# Shaping a minibinder for a DUF2441 domain-containing protein

The surface in question lies on a DUF2441 domain-containing protein. It combines strands, loops and short helical stretches, with hydrophobic side chains beside an acidic patch. Our binder has 75 residues and two helices.

Target sequence: MEQYTTYRVKGKEIGLTFLFKYTLNGDLNGFEVAEGVLEDKQMSWLFSPRFPATESLIKANWINNTDICSKFDISIKPADISFNAMWTIFEYKVGKLEAEKEYKKMKEAEIIECMIAIPGYLKHIRENSIAQIHLCRYISKKRYQDELPTSPKGKNENPLLRNLAYKKTEK

Starting binder: MPSRKVRELRRRVREISAVLVVLFRLHIKYLRKGDKRKAKFIKGLIEKYLSIFERTRRELRREIRKDERRRRRRR

Backbone model:
Amino acid sequence: MEQYTTYRVKGKEIGLTFLFKYTLNGDLNGFEVAEGVLEDKQMSWLFSPRFPATESLIKANWINNTDICSKFDISIKPADISFNAMWTIFEYKVGKLEAEKEYKKMKEAEIIECMIAIPGYLKHIRENSIAQIHLCRYISKKRYQDELPTSPKGKNENPLLRNLAYKKTEK
Amino acid sequence: MPSRKVRELRRRVREISAVLVVLFRLHIKYLRKGDKRKAKFIKGLIEKYLSIFERTRRELRREIRKDERRRRRRR
Repeated sequence: MEQYTTYRVKGKEIGLTFLFKYTLNGDLNGFEVAEGVLEDKQMSWLFSPRFPATESLIKANWINNTDICSKFDISIKPADISFNAMWTIFEYKVGKLEAEKEYKKMKEAEIIECMIAIPGYLKHIRENSIAQIHLCRYISKKRYQDELPTSPKGKNENPLLRNLAYKKTEK
Repeated sequence: MPSRKVRELRRRVREISAVLVVLFRLHIKYLRKGDKRKAKFIKGLIEKYLSIFERTRRELRREIRKDERRRRRRR
């Protein structure tokens, strides 16, 4: 289960709707023209320096932009950062009561930091045959702040990157 | 209600959009790392896939117009 903040950008009179999805770290995870078809002028307008390739950019350049908001209604579906979401992402479902007590002590920024870190932690322990600690300990000891070493044997393979890498050099 | 060709082109546009998302993420990743060579390579791929997206989008628009004309003739 991946947690995304979704920005829905719906034209007030224009039959266009964009969806922009961002991870908790603010990286673009999804873009879709959910309604309508871009005309040439709109294509050039969108795929320009204004394209919101990060959540910081859509917040800085779209949300309070008078010209954009005059033509589009922007609604935001926040990422699910609830305890149940964290519990699910952590996967090792031991000590739920204690973990929830620790979660309730966290500020929102700490919850986000923790949820961002969990996938990398799980990858790290799996690749290095390390036992997973309980979520309550992960929170209470702030293990989500650990700077995990890069495994020499670990490979970060994205299937699309693998296909793109086939075009190595063109002389 | 839309024709099979329109449905297929919408699917292709969605697929190209998914590729562009991965490419934008990688581009920013390599810019943040200072890996200018990989960032330049990814930017080139973004440009390629934007060209494909543009062509596919134009074809989709044409086919939507054809579907609209067929519906207007029906009585």

Every structure and binding outcome here is computed, not measured. Each mutant is built on the best design so far, the template, and compared with it. The starting design has no reliably predicted pose.

## Ser17 to Ala, Val21 to Ala, Arg57 to Tyr

What do these mutations do to predicted binding? They strengthen it greatly, and this mutant becomes the template.

On the first helix, Ala17 meets target Phe31 and Ala21 meets target Leu28. On the second, Tyr57 lies against target Leu38 and Met43 and hydrogen-bonds to the Leu38 backbone. Small side chains may let the helix approach closely, while tyrosine supplies both a ring and a hydroxyl. We cannot divide the credit.

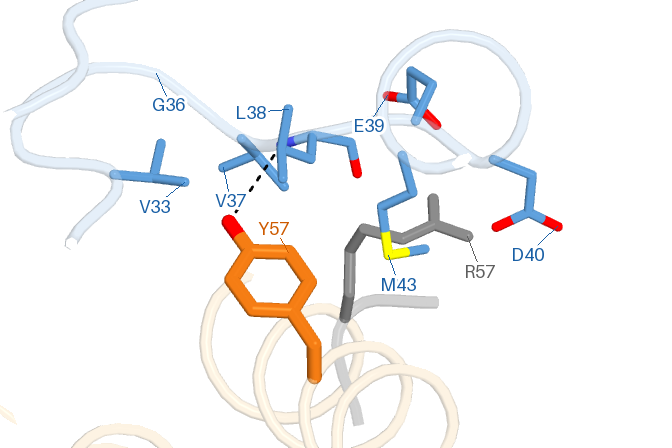
Arg57 to Tyr near target Leu38 and Met43, with the old side chain gray, the new one orange and target residues blue. The close-ups each come from a single predicted structure, whose polar contacts are dashed; the discussion ignores those that don't recur across predictions.

## Tyr57 to Leu, Arg58 to Asn

Is this mutant a stronger or weaker predicted binder than the template? Much weaker.

No dependable pose remains. Leucine cannot make the hydrogen bond of Tyr57, and neutral asparagine cannot replace the salt bridge from Arg58 to target Asp40. Either loss could matter.

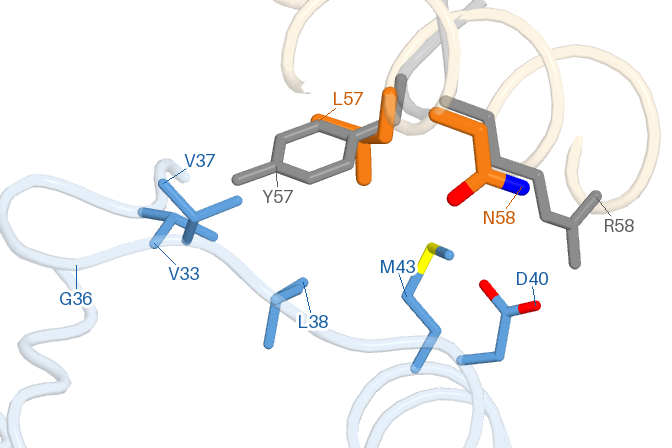
Tyr57 to Leu and Arg58 to Asn, overlaid on the template pose near target Leu38, Asp40 and Met43.

## Ala21 to Ser, Ile28 to Glu, Glu54 to Leu

Does this set raise predicted affinity? No, it reduces it sharply.

In the template, binder Ala21, Ile28 and Glu54 touch target Leu28, Thr54 and Met43, respectively. The mutant has no clear placement, perhaps because polar groups replace nonpolar packing at the first two sites.

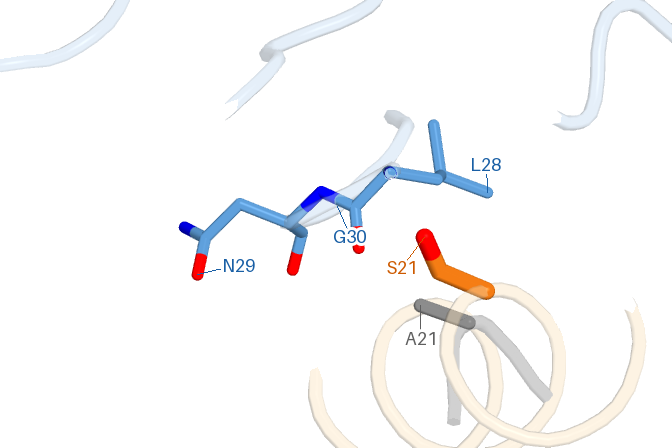
Ala21 to Ser, overlaid on the template pose beside target Leu28 and Asn29.

## Ile28 to Leu, Arg61 to Trp

Is this mutant expected to hold the target as well as before? No, far less well.

Its pose becomes uncertain. Binder Arg61 forms salt bridges with target Glu39 and Asp40 and hydrogen-bonds to the Leu38 backbone. Tryptophan lacks that charge, a plausible cost, although leucine also reshapes the side chain facing target Thr54.

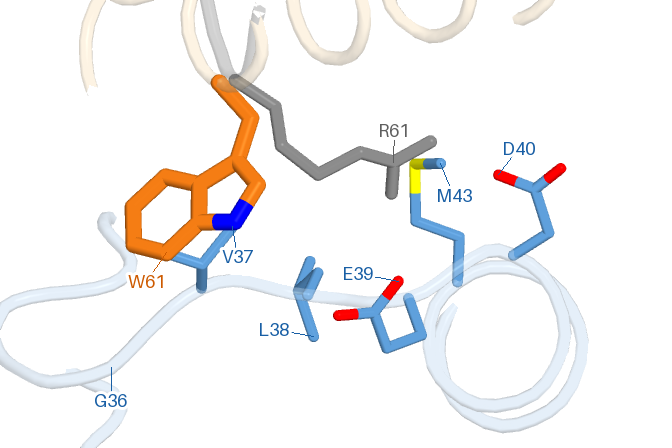
Arg61 to Trp, overlaid on the template pose near target Leu38, Glu39 and Asp40.

## Leu20 to Phe, Arg65 to Asn

Which word fits the predicted binding here, stronger or weaker? Weaker, by a wide margin.

Binder Leu20 rests on target Phe31, where a ring may crowd the fit, and Asn65 gives up the salt bridge from Arg65 to target Glu39. No trustworthy pose emerges.

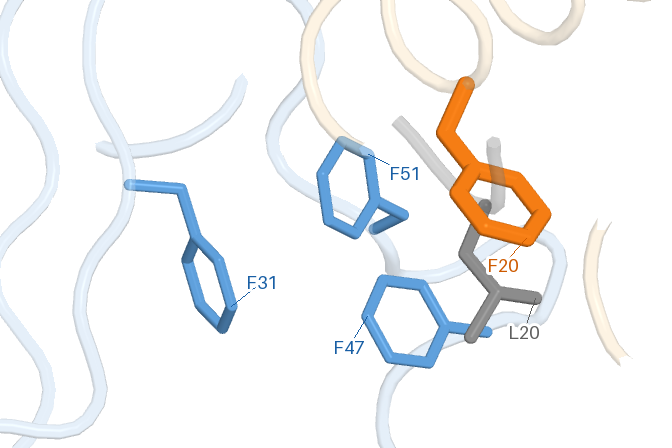
Leu20 to Phe among target Phe31, Phe47 and Phe51.

## Phe24 to Trp, Leu50 to Ala, Arg61 to Ile

Is this mutant predicted to bind worse than the template? Yes, far worse.

Binder Phe24 nestles against target Leu28, Phe51 and Ala53, where tryptophan may be too large. Ala50 shortens the side chain reaching target Phe47, and Ile61 removes the charge facing the acidic patch. The mutant cannot be placed with confidence.

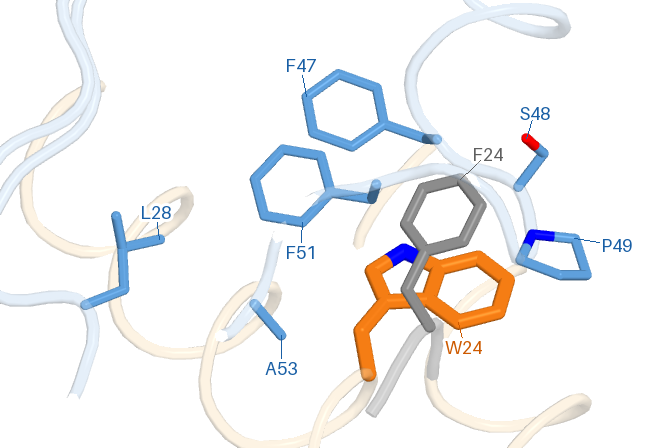
Phe24 to Trp near target Leu28, Phe47, Phe51 and Ala53.

## Arg25 to Gln, Arg58 to Glu

What happens to modelled binding with this pair? It weakens greatly.

The template has Arg25 against target Asp27 and Arg58 paired with target Asp40. Neutralizing one and reversing the other probably suits these acidic neighbors poorly, and the pose is left unresolved.

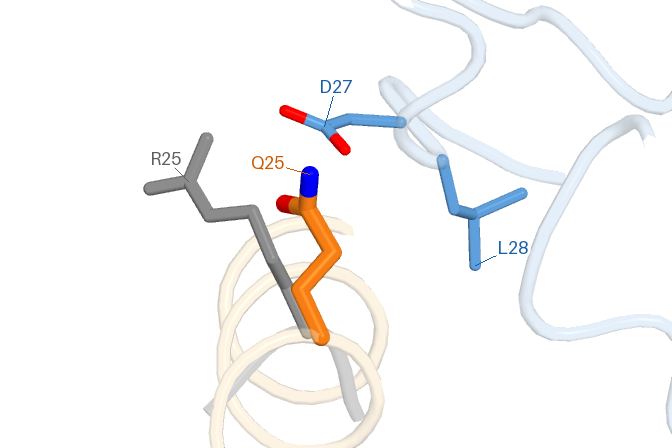
Arg25 to Gln, overlaid on the template pose beside target Asp27 and Leu28.

## Arg58 to Lys, Arg61 to Tyr

Do we predict a stronger or a weaker binder? A much weaker one.

Again there is no reliable pose. Lys58 keeps the charge facing target Asp40, but Tyr61 cannot form salt bridges. Every replacement of binder Arg61 so far accompanies a large loss, suggesting it anchors this template, though it never changes alone.

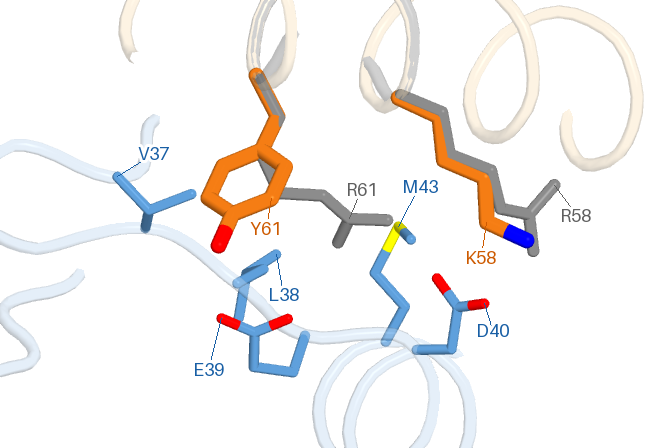
Arg61 to Tyr and Arg58 to Lys, overlaid on the template pose near target Glu39 and Asp40.

## Ile28 to Val, Leu50 to Lys

Is this pair a gain in computed affinity? Yes, affinity improves, and both mutations enter the template.

Binder Val28 still touches target Thr54, and Lys50 still lies on target Phe47, as lysine's long hydrocarbon stem allows. Binder Leu20 gains contact with target Phe47, while binder Phe53 leaves target Phe31. These small rearrangements do not clearly explain the gain.

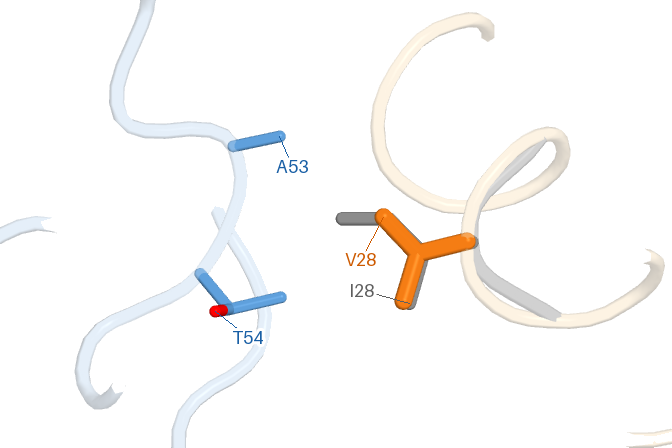
Ile28 to Val beside target Ala53 and Thr54, with the old binder overlaid on the new pose.

## Val28 to Lys, Arg65 to Tyr

Does this mutant hold on as well in the prediction? Yes, about as well, so the template stays.

Binder Lys28 trades packing on target Thr54 for a hydrogen bond to the backbone of target Pro49. Tyr65 loses the salt bridge to target Glu39. The pose shifts, bringing binder Ala21 onto target Phe51 and Ala53, so gains may offset losses.

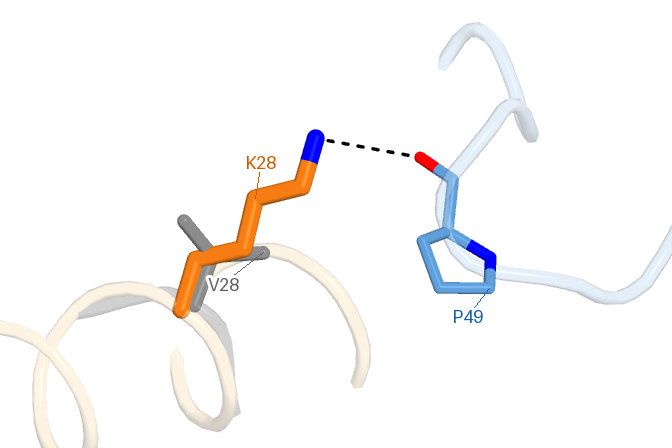
Val28 to Lys beside target Pro49, with the old binder overlaid on the new pose.

## Leu45 to Gly, Glu54 to Tyr

Stronger or weaker: what does the model say? Weaker.

Binder Leu45 touches target Ala165, whereas glycine only grazes target Leu164 and tends to destabilize helices. Tyr54 keeps the glutamate's contacts with target Met43 and Phe47. Binder Lys48 also comes near target Lys167, where like charges may repel.

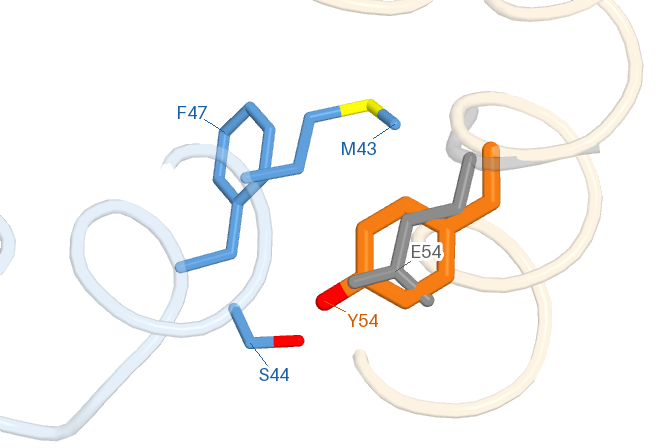
Glu54 to Tyr near target Met43, Ser44 and Phe47.

## Val19 to Ile, Phe41 to Lys, Glu54 to Phe

Is predicted binding worse with these three? Yes, it is worse.

Binder position 19 only brushes target Leu160 and Leu164 either way. Lys41 loses the ring's contact with target Ala165, and Phe54 keeps target Met43 but trades Phe47 for Ser44. As the pose shifts, binder Leu20 leaves target Phe31. Lost hydrophobic packing may be responsible.

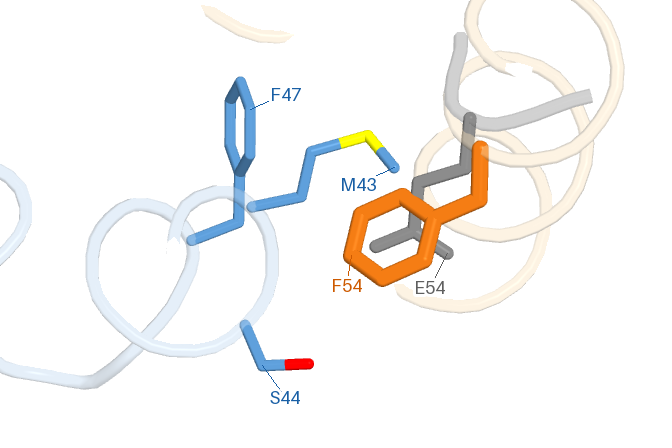
Glu54 to Phe near target Met43, Ser44 and Phe47.

## Lys50 to Arg, Glu54 to Val

What does this pair do to expected binding? It weakens it severely.

Binder Arg50 keeps its packing on target Phe47 and adds a hydrogen bond to that residue's backbone. Val54, short and less suited to helices, reaches target Met43 but no longer Phe47, and the pose moves. The contacts hardly explain so large a drop.

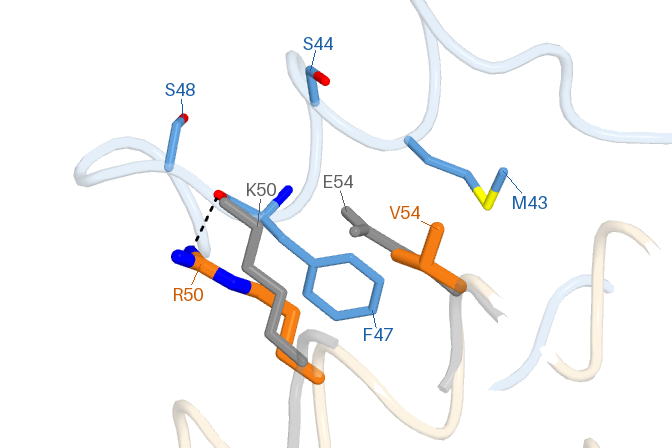
Lys50 to Arg and Glu54 to Val near target Met43 and Phe47.

## Phe53 to Tyr, Glu54 to Lys

Is this a stronger or weaker binder in the model? Stronger, and it becomes the template.

Both old binder residues touch target Met43 and Phe47. Tyr53 now packs against target Leu38 and Met43 and hydrogen-bonds to the Leu38 backbone. Lys54 lies against target Asp40 and Met43, where positive charge plausibly suits better than negative. The binder shifts, moving Ala17 to target Phe47 and Ala21 to target Phe31 and Phe51.

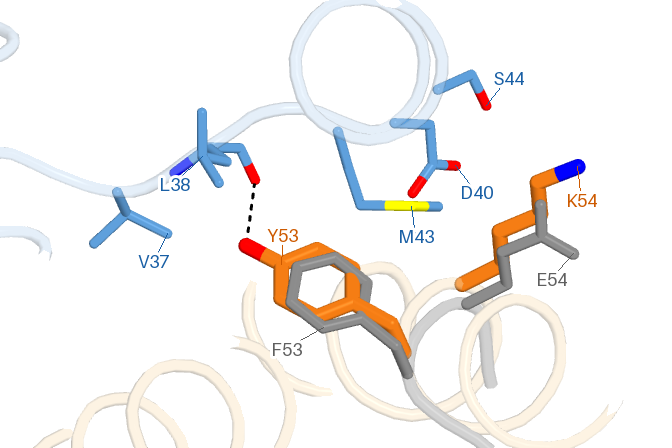
Phe53 to Tyr and Glu54 to Lys near target Leu38, Asp40 and Met43, with the old binder overlaid on the new pose.

## Val22 to Thr, Arg58 to Leu

Do these mutations improve predicted affinity? No, it is about unchanged, and the template stays.

Thr22 gives up valine's contact with target Leu160, and Leu58 has no lasting target contact. Binder Arg58 only skims target Asp40 in this template, which may explain why it can now be spared.

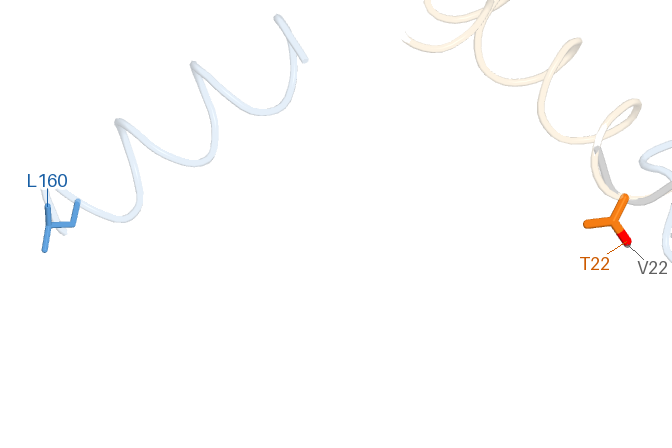
Val22 to Thr beside target Leu160.

## Ile52 to Leu, Tyr53 to Ser

Is the modelled grip as good as before? Yes, about as good, and we keep the template.

Binder position 52 has no steady target contact either way. Ser53 loses the tyrosine's packing and its hydrogen bond to target Leu38, but the binder adopts a different pose. We therefore cannot call Tyr53 essential.

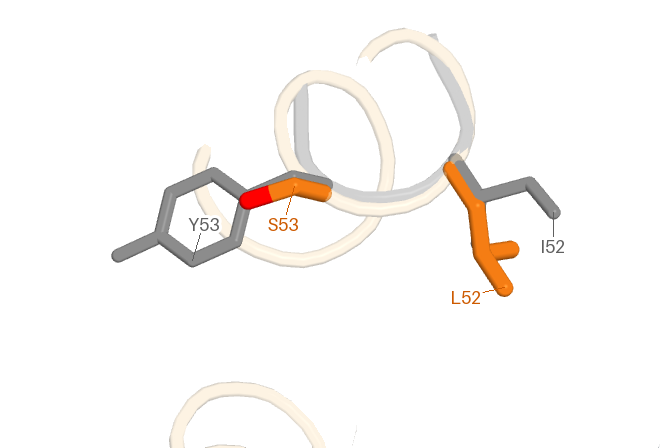
Tyr53 to Ser and Ile52 to Leu, with the old binder overlaid on the new pose and no target residue close enough to draw.

## Ala18 to Glu, Lys33 to Gln

Should we call the predicted binding stronger or weaker? Neither; it is about equal, so the template stands.

Binder Ala18 grazes target Phe31, and Glu18 only brushes target Phe31 and Glu32. Binder position 33 has no consistent contact with either side chain. Both sites seem peripheral.

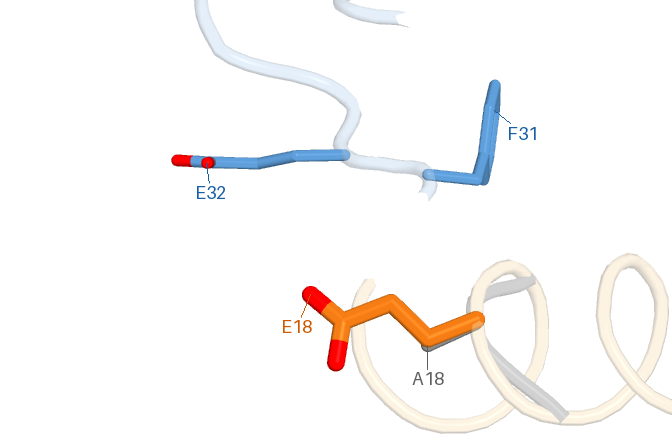
Ala18 to Glu near target Phe31 and Glu32.

## What this target wants from a binder

The best design carries the mutations to Ala17, Ala21, Val28, Lys50, Tyr53, Lys54 and Tyr57. It has a confidently modelled interface and far better predicted binding than the start.

Final binder: MPSRKVRELRRRVREIAAVLAVLFRLHVKYLRKGDKRKAKFIKGLIEKYKSIYKRTYRELRREIRKDERRRRRRR

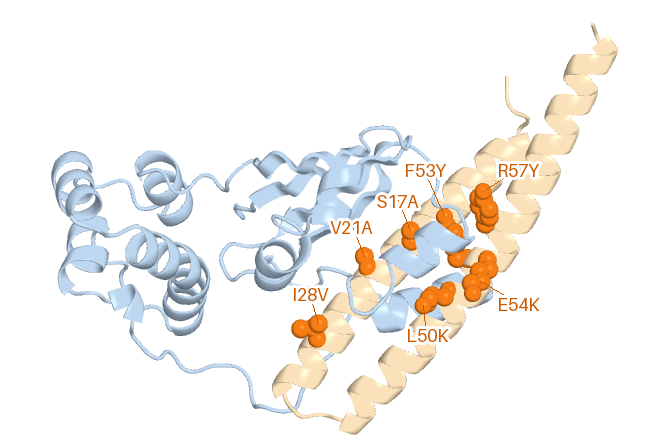
The final complex, with the target pale blue, the binder pale orange and side chains that differ from the start as orange spheres.

On the binder's first helix, the predictions favor a nonpolar face: small Ala17 and Ala21 with larger Leu20 and Phe24, together covering target Phe31, Phe47 and Phe51. Binder Val28 touches target Ala53, and Arg25 hydrogen-bonds to the backbone of target Leu28.

On the second helix, they favor side chains that combine packing with polar ends. Binder Lys50, Tyr53 and Lys54 gather around target Met43, with Lys50 and Tyr53 bonding to the target backbone. Binder Tyr57 covers target Val37, Glu39 and Asp40, and Tyr49 rests on target Leu164.

The predictions argue against enlarging binder residues 20 and 24, placing hydrophobic residues at 54, or removing positive charge that pairs with the acidic patch. These cautions are inferences, since every mutant combines changes, and they depend on the pose: binder Arg58 and Arg61 form salt bridges early on, yet neither is a steady contact in the final design.